Antibody mutants against a phage protein

The target, a phage protein, has this sequence: MDELVQDFKDMEKIDHTSEDSYIEKLLKRSYEKLQRDYGKFDIDKNLIGRELVLNRARYAYQDLLEYFNENYRVDLIDFGISLVEVEDDEETI

The starting binder is an antibody Fv: VH: QITLKESGPTLVKPTQTLTLTCTVSGFSLTEYYVHWIRQPPGKALEWLGVIDPDGKTTYNAAFMSRLTITKDNSKNQVVLTMNNMDPVDTATYYCARSDADIGGFDYWGQGTLVTVSS VL: DIQMTQSPSSLSASVGDRVTITCKASQDIFKLLAWYQQKPGKAPKLLIYDAKNRQTGVPDRFSGSGYGTDFTFTISSLQPEDIATYFCQQAGSDPYTFGQGTKLEIK

In silico complex, binder last:
């Protein structure tokens, strides 16, 4: 989680620590929502999912969350497919 | 047509256990949080606790020794159990919904007044 | 626990007036504040979440602002149906806590 907060701050060009707990809440909410909508995933192993968590939280931080799904439609479709393909591979072994 | 409705006894004697059932409709308990919140007459609302989509609970520390929240996803029911009731626990009890993104409770039940009296 | 202090405790205004209610949090809650309307004998109704976002179906005369510890709720033109008690609620930290309420009456 600390590394994810730092990645968020680097993307937003934030150089202070006064909002670190708020950023952590936004990241946790983003992760939980994406897992509910698309399926559970390990944020440290699924790089597509990790980037989506970060960018959704950035949209929330900027008060632009209502635009996230439209702007990321293709990425979200690819993400949903990637979660199905991983499950299928695990089952066929 | 999202609804929540509290049901259970309206009169409880001191030391008894209160059991309230929240019956929900129009949404899945596997997708949303359900909270219990109470309002003593003429006083501010008090948050009691929450059960999440996976069944994990979090309780207000002031009440956690006396509270249990459980749910049955297939029956659309969330159950509050509160032990060792006291007259100061007299309040209207609400169940309310939230999701992970909203910092507030978007749908509430009508509430049920529970009076604790000898 | 985060204490929410609401001001004023009661308010009387005329139809068409601009009404302003404030909440102060004892700790930084960023924008994680909600506003509710409660009429006698009814459950609270969510009006505003995350300090400034109107809930679906809430008229645009209701607005909110603030960040950190100081928050403002405004009714731009008071209507007769707006008679109610209004509460703020912080969502920054458990336990979630509520202001004591502002009772709004119409002259």
């Amino acid at each position: 989680m600390d590394e994810l907060v730092q990645d968020f701050k680097d993307m937003e060009k934030i150089d202070h620590t006064s909002e670190d707990s708020y950023i952590e809440k936004l990241l946790k909410r983003s992760y939980e929502k994406l897992q509910r909508d698309y399926g559970k995933f390990d944020i440290d192993k699924n790089l597509i999912g990790r980037e989506l968590v970060l960018n959704r939280a950035r949209y929330a931080y900027q008060d632009l969350l209502e635009y996230f799904n439209e702007n990321y439609r293709v990425d979200l479709i690819d993400f949903g497919i990637s979660l199905v393909e991983v499950e299928d591979d695990e089952e066929t072994i | 047509q999202i609804t929540l409705k509290e049901s259970g006894p309206t009169l409880v004697k001191p030391t008894q256990t209160l059991t309230l059932t929240c019956t929900v409709s129009g949404f899945s308990l596997t997708e949303y949080y359900v909270h219990w919140i109470r309002q003593p007459p003429g006083k501010a609302l008090e948050w009691l606790g929450v059960i999440d989509p996976d069944g994990k609970t979090t309780y207000n520390a002031a009440f956690m020794s006396r509270l249990t929240i459980t749910k049955d996803n297939s029956k659309n029911q969330v159950v509050l159990t509160m032990n060792n009731m006291d007259p100061v626990d007299t309040a209207t009890y609400y169940c309310a919904r939230s999701d992970a993104d909203i910092g507030g409770f978007d749908y509430w039940g009508q509430g049920t007044l529970v009076t604790v009296s000898s | 626990d985060i204490q929410m202090t609401q001001s004023p405790s009661s308010l009387s205004a005329s139809v068409g007036d601009r009404v302003t209610i404030t909440c102060k949090a004892s700790q930084d809650i960023f924008k994680l504040l909600a506003w509710y309307q409660q009429k006698p004998g009814k459950a609270p109704k969510l009006l505003i979440y995350d300090a400034k976002n109107r809930q679906t179906g809430v008229p645009d005369r209701f607005s909110g602002s603030g960040y950190g510890t100081d928050f403002t709720f405004t009714i731009s033109s008071l209507q007769p149906e707006d008679i109610a008690t209004y509460f703020c609620q912080q969502a920054g930290s458990d336990p979630y806590t509520f202001g004591q309420g502002t009772k709004l009456e119409i002259k």

The site is mostly helical and rich in charge, taking in Tyr22, Lys25, Lys28, Arg29, Glu32, Lys33, Arg36 and Arg56, with Glu19, Lys40 and Asp63 in loops. At the start, the light chain covers the area around Tyr22 and the heavy chain the area around Glu32. Antibody residues are labelled heavy or light, and unlabelled residues belong to the target. Numbering runs sequentially along each chain. All structures and outcomes here come from computation, and none is measured.

1. Phenylalanine in place of heavy Pro53, with tyrosine in place of light Phe30, is predicted to be tolerated, leaving the rank about the same. In CDR-H2, the proline only grazes Arg36, whereas the phenylalanine rests against Glu32. In CDR-L1, either aromatic ring lies against Glu19 and Tyr22, so the added hydroxyl seems to matter little. Neither mutation is kept.

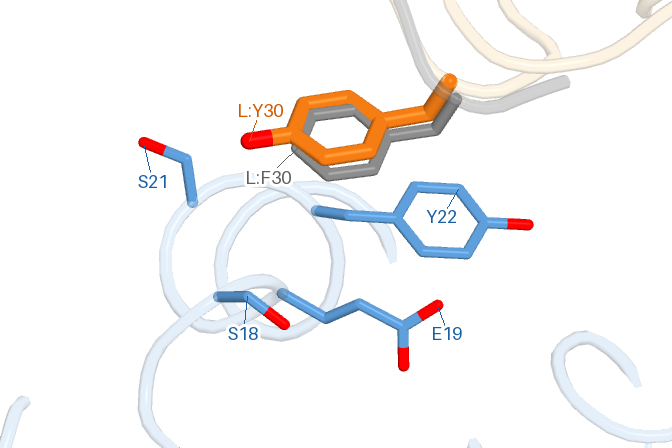
Tyrosine in place of light Phe30 is shown near Glu19 and Tyr22, with the old side chain gray, the new one orange and target residues blue. Throughout, dashed lines are the polar contacts of just the one model drawn; a bond that most other predictions lack is treated as absent in the text.

2. With tryptophan in place of heavy Tyr33 and glutamate in place of heavy Asp54, the mutant ranks about level with the start. The tryptophan in CDR-H1 keeps the packing against Glu32 but lacks the tyrosine's hydrogen bond to it. The glutamate in CDR-H2 preserves the salt bridge to Lys40. Retaining a ring and an acid appears sufficient, but neither mutation goes forward.

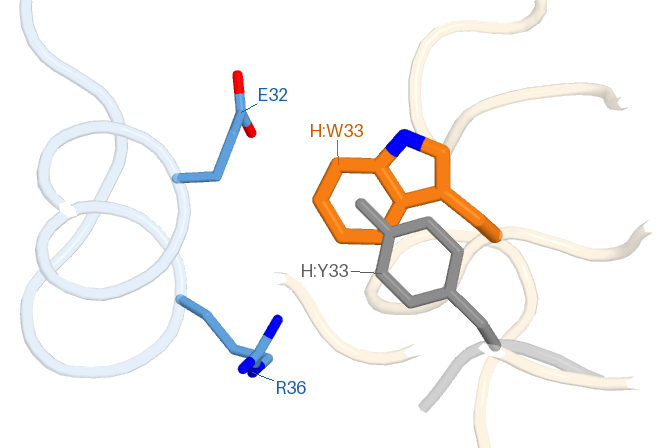
Tryptophan in place of heavy Tyr33 is shown with Glu32 and Arg36.

3. Methionine in place of both light Phe30 and light Lys31, plus glutamine in place of light Leu32, is computed to be strongly unfavorable. All three original CDR-L1 residues press against Tyr22. The lysine also hydrogen-bonds to Tyr22 and the Ala60 backbone, and pairs with Asp63. The mutant cannot be placed reliably on the target, so disruption of this cluster is only an inference.

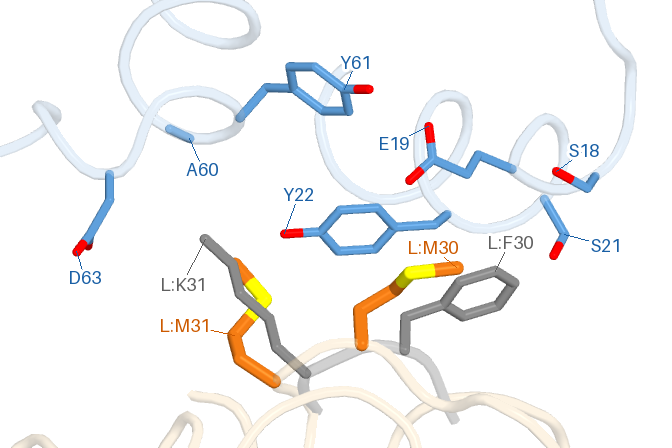
Methionines in place of light Phe30 and light Lys31 appear with Glu19, Tyr22, Ala60 and Asp63.

4. On its own, tyrosine in place of light Lys31 ranks far lower than the start. The lysine's slender chain and charged tip reach Tyr22, Ala60 and Asp63 together, and a bulky neutral ring probably suits that space poorly. No dependable model shows where the tyrosine goes, but this single mutation marks the position as sensitive.

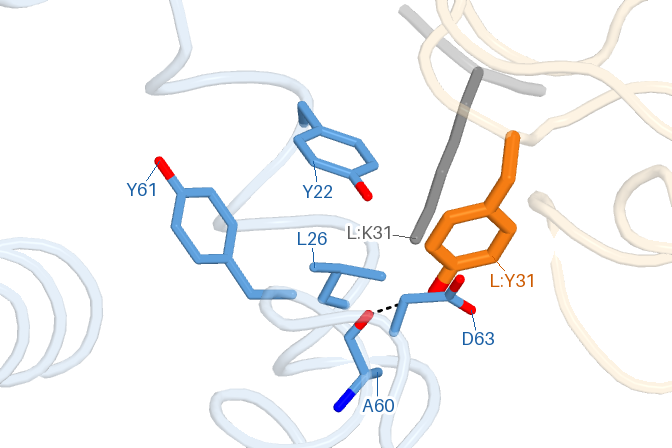
Tyrosine in place of light Lys31 is drawn with Tyr22, Ala60 and Asp63.

5. Leucine in place of light Phe30 and tyrosine in place of light Gly92 give lower predicted affinity. In the starting design, the phenylalanine lies against Glu19 and Tyr22, and the glycine's backbone in CDR-L3 hydrogen-bonds to Lys25. Losing the ring or crowding the loop could be responsible, though the mutant's placement is too uncertain to tell.

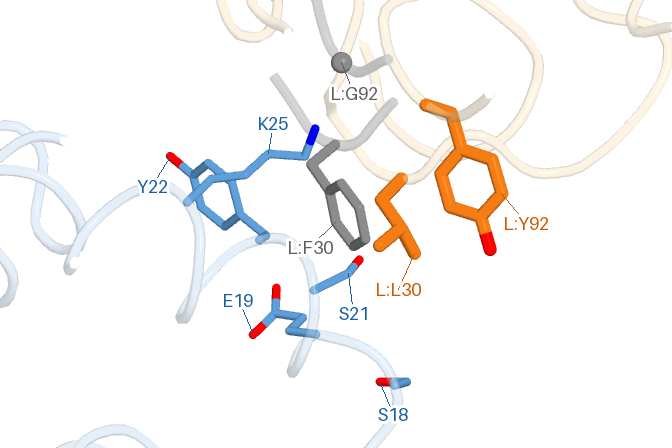
Leucine in place of light Phe30 and tyrosine in place of light Gly92 appear with Glu19, Tyr22 and Lys25.

6. Phenylalanine in place of heavy Asp54, with arginine in place of light Phe30, is predicted to be severely damaging. One mutation removes the acid that pairs with Lys40, and the other exchanges the ring beside Tyr22 for a flexible cation. Both chains may lose a foothold, but the mutant's contacts cannot be assigned with confidence.

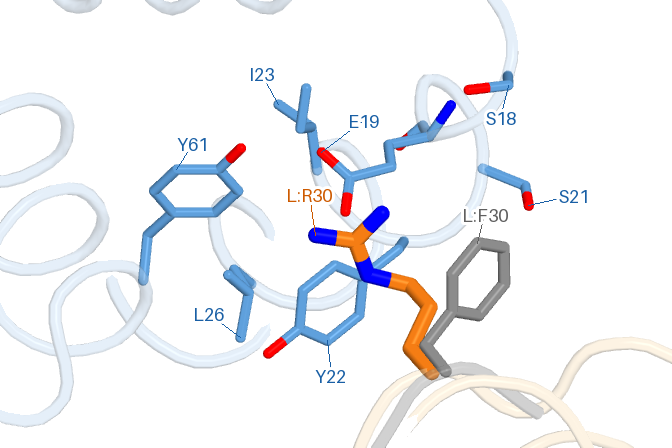
Arginine in place of light Phe30 is overlaid on the earlier design's pose, near Glu19 and Tyr22.

7. Tryptophan in place of heavy Ala100 is computed to be roughly neutral. This CDR-H3 residue keeps its backbone hydrogen bond to Arg29 while its packing shifts from Glu32 to Arg29, and heavy Tyr32 gains contact with Arg36. The large ring seems to trade one contact for another, and it is not retained.

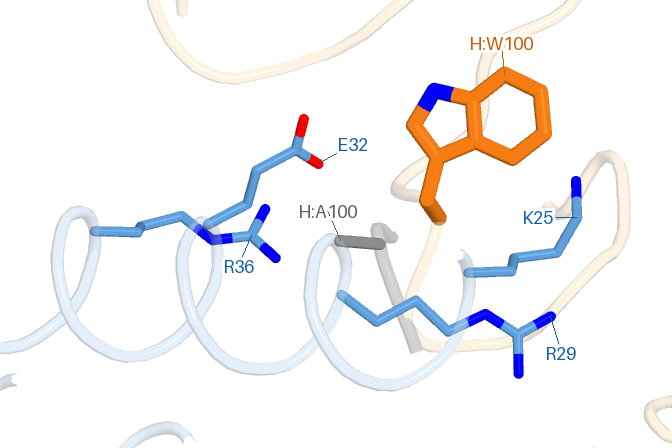
Tryptophan in place of heavy Ala100 is shown with Lys25, Arg29, Glu32 and Arg36.

8. A mutant with proline in place of both light Phe30 and light Gly92, and glycine in place of light Lys52, ranks worse. The original residues contact Glu19, Tyr22, Lys25 and Asp63 from all three light-chain loops. Proline restricts the backbone and glycine has no side chain to pack, so either could hurt, but no trustworthy pose is available. The start remains the best design so far.

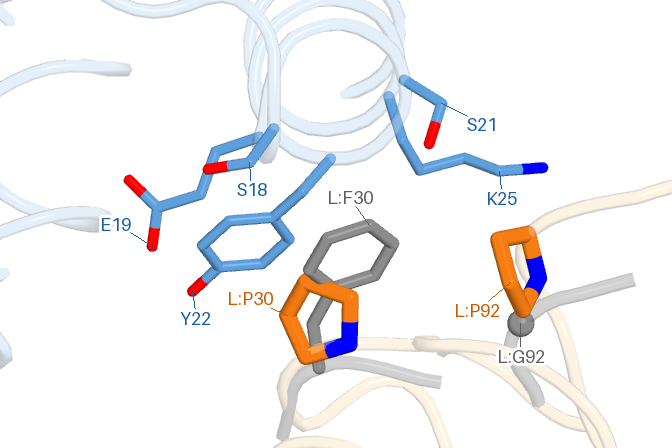
Prolines in place of light Phe30 and light Gly92 are drawn with Glu19, Tyr22 and Lys25.

9. A mutant with lysine in place of heavy Pro53 and tyrosine in place of heavy Ala100 ranks higher. Where the proline only brushes Arg36, the lysine forms a salt bridge with Glu32. The tyrosine lies against both Arg29 and Glu32, whereas alanine and tryptophan each pack against only one, and heavy Tyr32 again meets Arg36. The charge pair or the broader packing could explain the gain, and both mutations are carried forward.

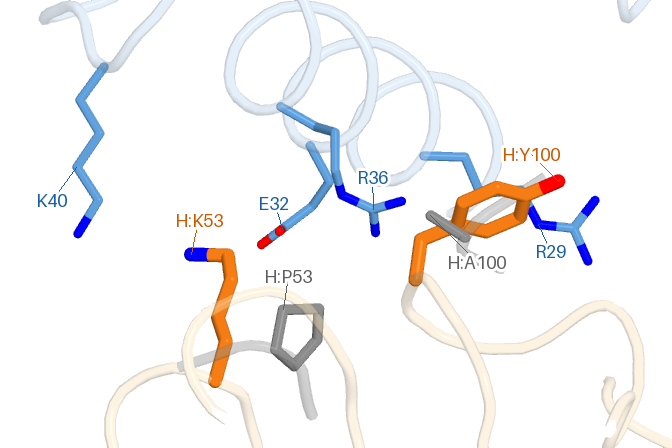
Tyrosine in place of heavy Ala100 and lysine in place of heavy Pro53 appear with Arg29, Glu32 and Arg36.

10. Proline in place of heavy Lys53, glycine in place of heavy Ser98 and glutamine in place of heavy Asp101 are together computed to be favorable. The aspartate, paired with Arg56 at the start, has no steady partner in mutant 9. The glutamine packs against Arg29 and hydrogen-bonds with it, using backbone atoms on each side. Heavy Tyr33 regains its packing against Glu32, while heavy position 98 has no lasting contact either way. These gains may outweigh the lost bonds, which include the salt bridges from heavy Lys53 to Glu32 and from light Lys31 to Asp63. This mutant becomes the best design so far.

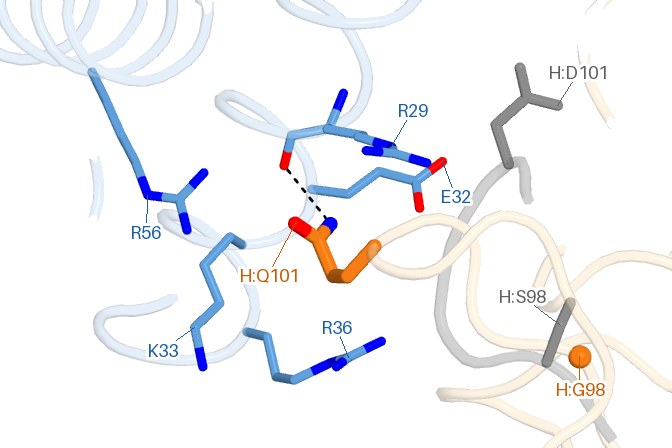
Glutamine in place of heavy Asp101 and glycine in place of heavy Ser98 are shown with Arg29, Lys33 and Arg56, the earlier binder overlaid on the mutant's pose.

11. With glutamate in place of light Pro95, predicted affinity is higher than for mutant 10. Neither residue makes steady contact with the target, but neighboring light Asp94 gains a salt bridge to Lys25. The effect is probably indirect: removing proline may let CDR-L3 adjust, and the added acid may suit this largely basic surface. The mutation is kept.

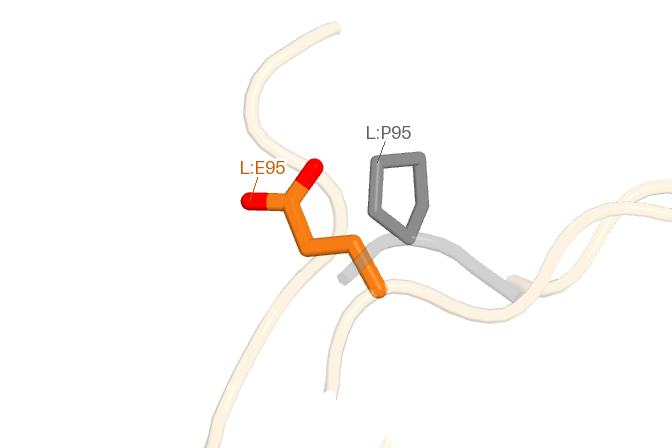
Glutamate in place of light Pro95 is shown, with no target residue near enough to draw.

12. Proline in place of heavy Asp99, tyrosine in place of heavy Gln101 and valine in place of heavy Ile102 are computed to be unfavorable relative to mutant 11. The proline gives up a salt bridge to Arg36, although heavy Glu31 and heavy Tyr32 form new bonds to that arginine. The new tyrosine spreads across Arg29, Glu32, Lys33 and Arg36 but lacks the glutamine's hydrogen bonds. Valine, like isoleucine, hardly reaches Arg29. Wider packing apparently fails to replace the polar contacts of CDR-H3.

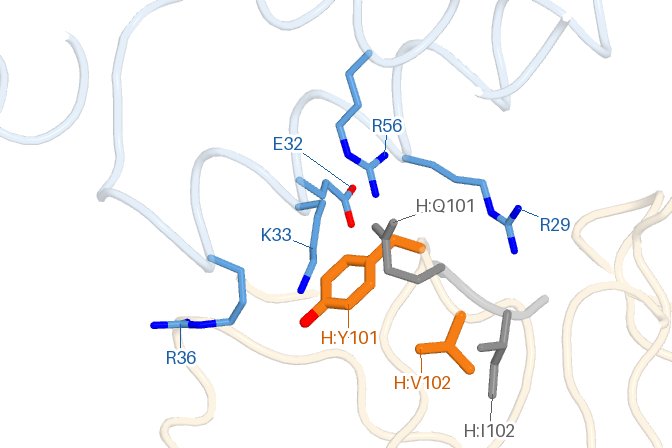
Tyrosine in place of heavy Gln101 and valine in place of heavy Ile102 appear with Arg29, Glu32, Lys33 and Arg36.

13. Methionine in place of light Phe30, with aspartate in place of light Ser93, ranks lower than mutant 11. The methionine still touches Glu19 and Tyr22, and the aspartate's backbone hydrogen-bonds to Lys25, which the serine only skims. These contacts do not explain the drop, though a flat ring may fit Tyr22 better than a flexible chain does.

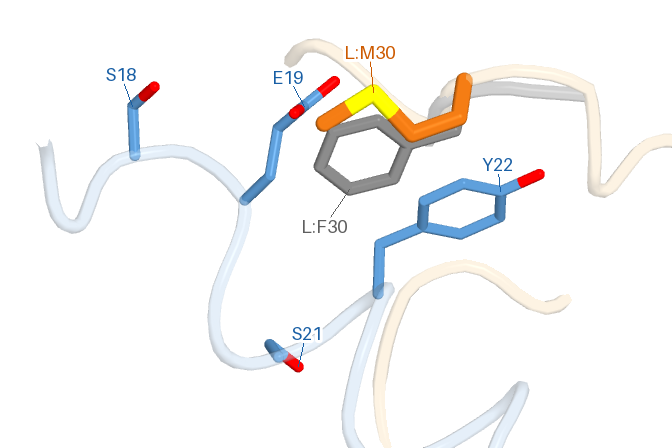
Methionine in place of light Phe30 is drawn with Glu19 and Tyr22.

14. With aspartate in place of heavy Glu31, tryptophan in place of heavy Asp54 and glutamate in place of heavy Gln101, predicted affinity is much lower. The new aspartate makes a backbone hydrogen bond to Arg36. The tryptophan lies against Glu32 and Lys40 but cannot keep the salt bridge to the lysine. The new glutamate leaves Arg29 to pair with Arg56, and heavy Tyr100 loses its contact with Lys25. The losses at Lys40 and Arg29 are plausible causes, but cannot be separated here.

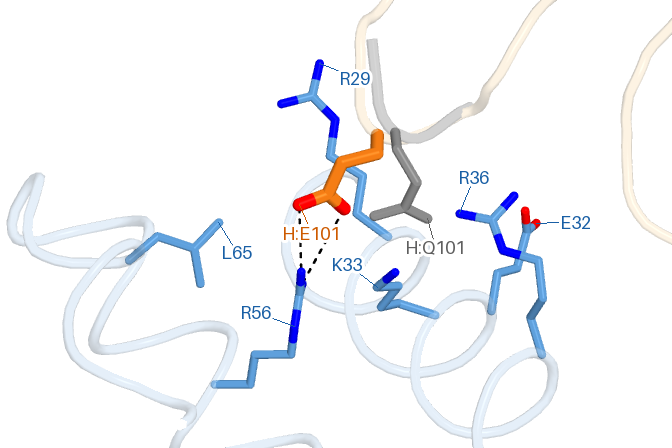
Glutamate in place of heavy Gln101 is shown with Arg29, Lys33 and Arg56.

15. Leucine in place of heavy Tyr100, with methionine in place of light Phe30, is predicted to be highly damaging. In mutant 11, the tyrosine spans Lys25, Lys28, Arg29 and Glu32. The leucine misses Lys25, and heavy Gln101 loses a backbone hydrogen bond to Arg29, while the methionine keeps the phenylalanine's partners. The drop exceeds that of mutant 13, which shares the methionine, suggesting that the tyrosine matters without isolating its effect.

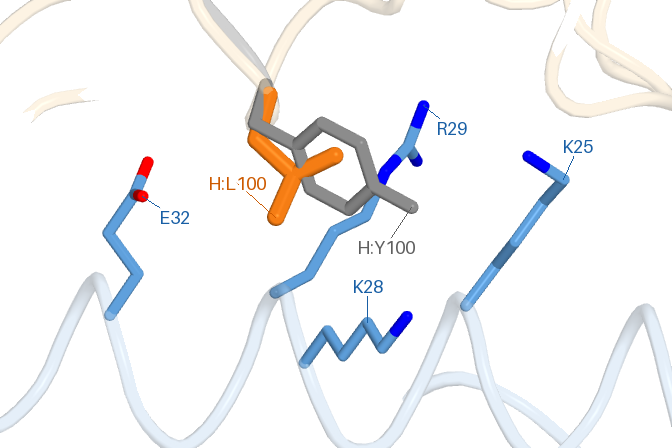
Leucine in place of heavy Tyr100 appears with Lys25, Lys28, Arg29 and Glu32.

The best design overall is mutant 11, which ranks far higher than the start. It differs from the start by heavy Gly98, heavy Tyr100, heavy Gln101 and light Glu95.

Its sequence is: VH: QITLKESGPTLVKPTQTLTLTCTVSGFSLTEYYVHWIRQPPGKALEWLGVIDPDGKTTYNAAFMSRLTITKDNSKNQVVLTMNNMDPVDTATYYCARGDYQIGGFDYWGQGTLVTVSS VL: DIQMTQSPSSLSASVGDRVTITCKASQDIFKLLAWYQQKPGKAPKLLIYDAKNRQTGVPDRFSGSGYGTDFTFTISSLQPEDIATYFCQQAGSDEYTFGQGTKLEIK

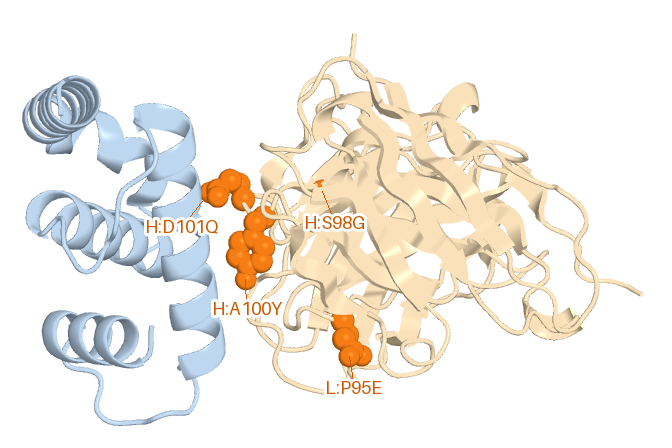
The whole final complex is shown with the target pale blue, the binder pale orange and the side chains that differ from the start as orange spheres.

Against this target, the predictions favor a CDR-H3 centered on Arg29, with tyrosine at heavy 100 lying across the long charged side chains and a neutral, hydrogen-bonding glutamine at heavy 101. Around Tyr22 they favor an aromatic ring at light 30, lysine at light 31 and leucine at light 32. Rings at heavy 32 and heavy 33 cover Arg36 and Glu32. Complementary charges complete the modelled interface: acids at heavy 54, heavy 99, light 50 and light 94 meet Lys40, Arg36, Arg29 and Lys25 respectively, and light Lys52 meets Asp63. Glutamate is preferred to proline at light 95, apparently indirectly.

The clearest thing to avoid is tyrosine at light 31. On the weaker evidence of combined mutations, the predictions also disfavor losing the ring at light 30 or heavy 100, replacing light Gly92, putting an aromatic residue at heavy 54, and trading the hydrogen bonds to Arg29 for bulk or charge.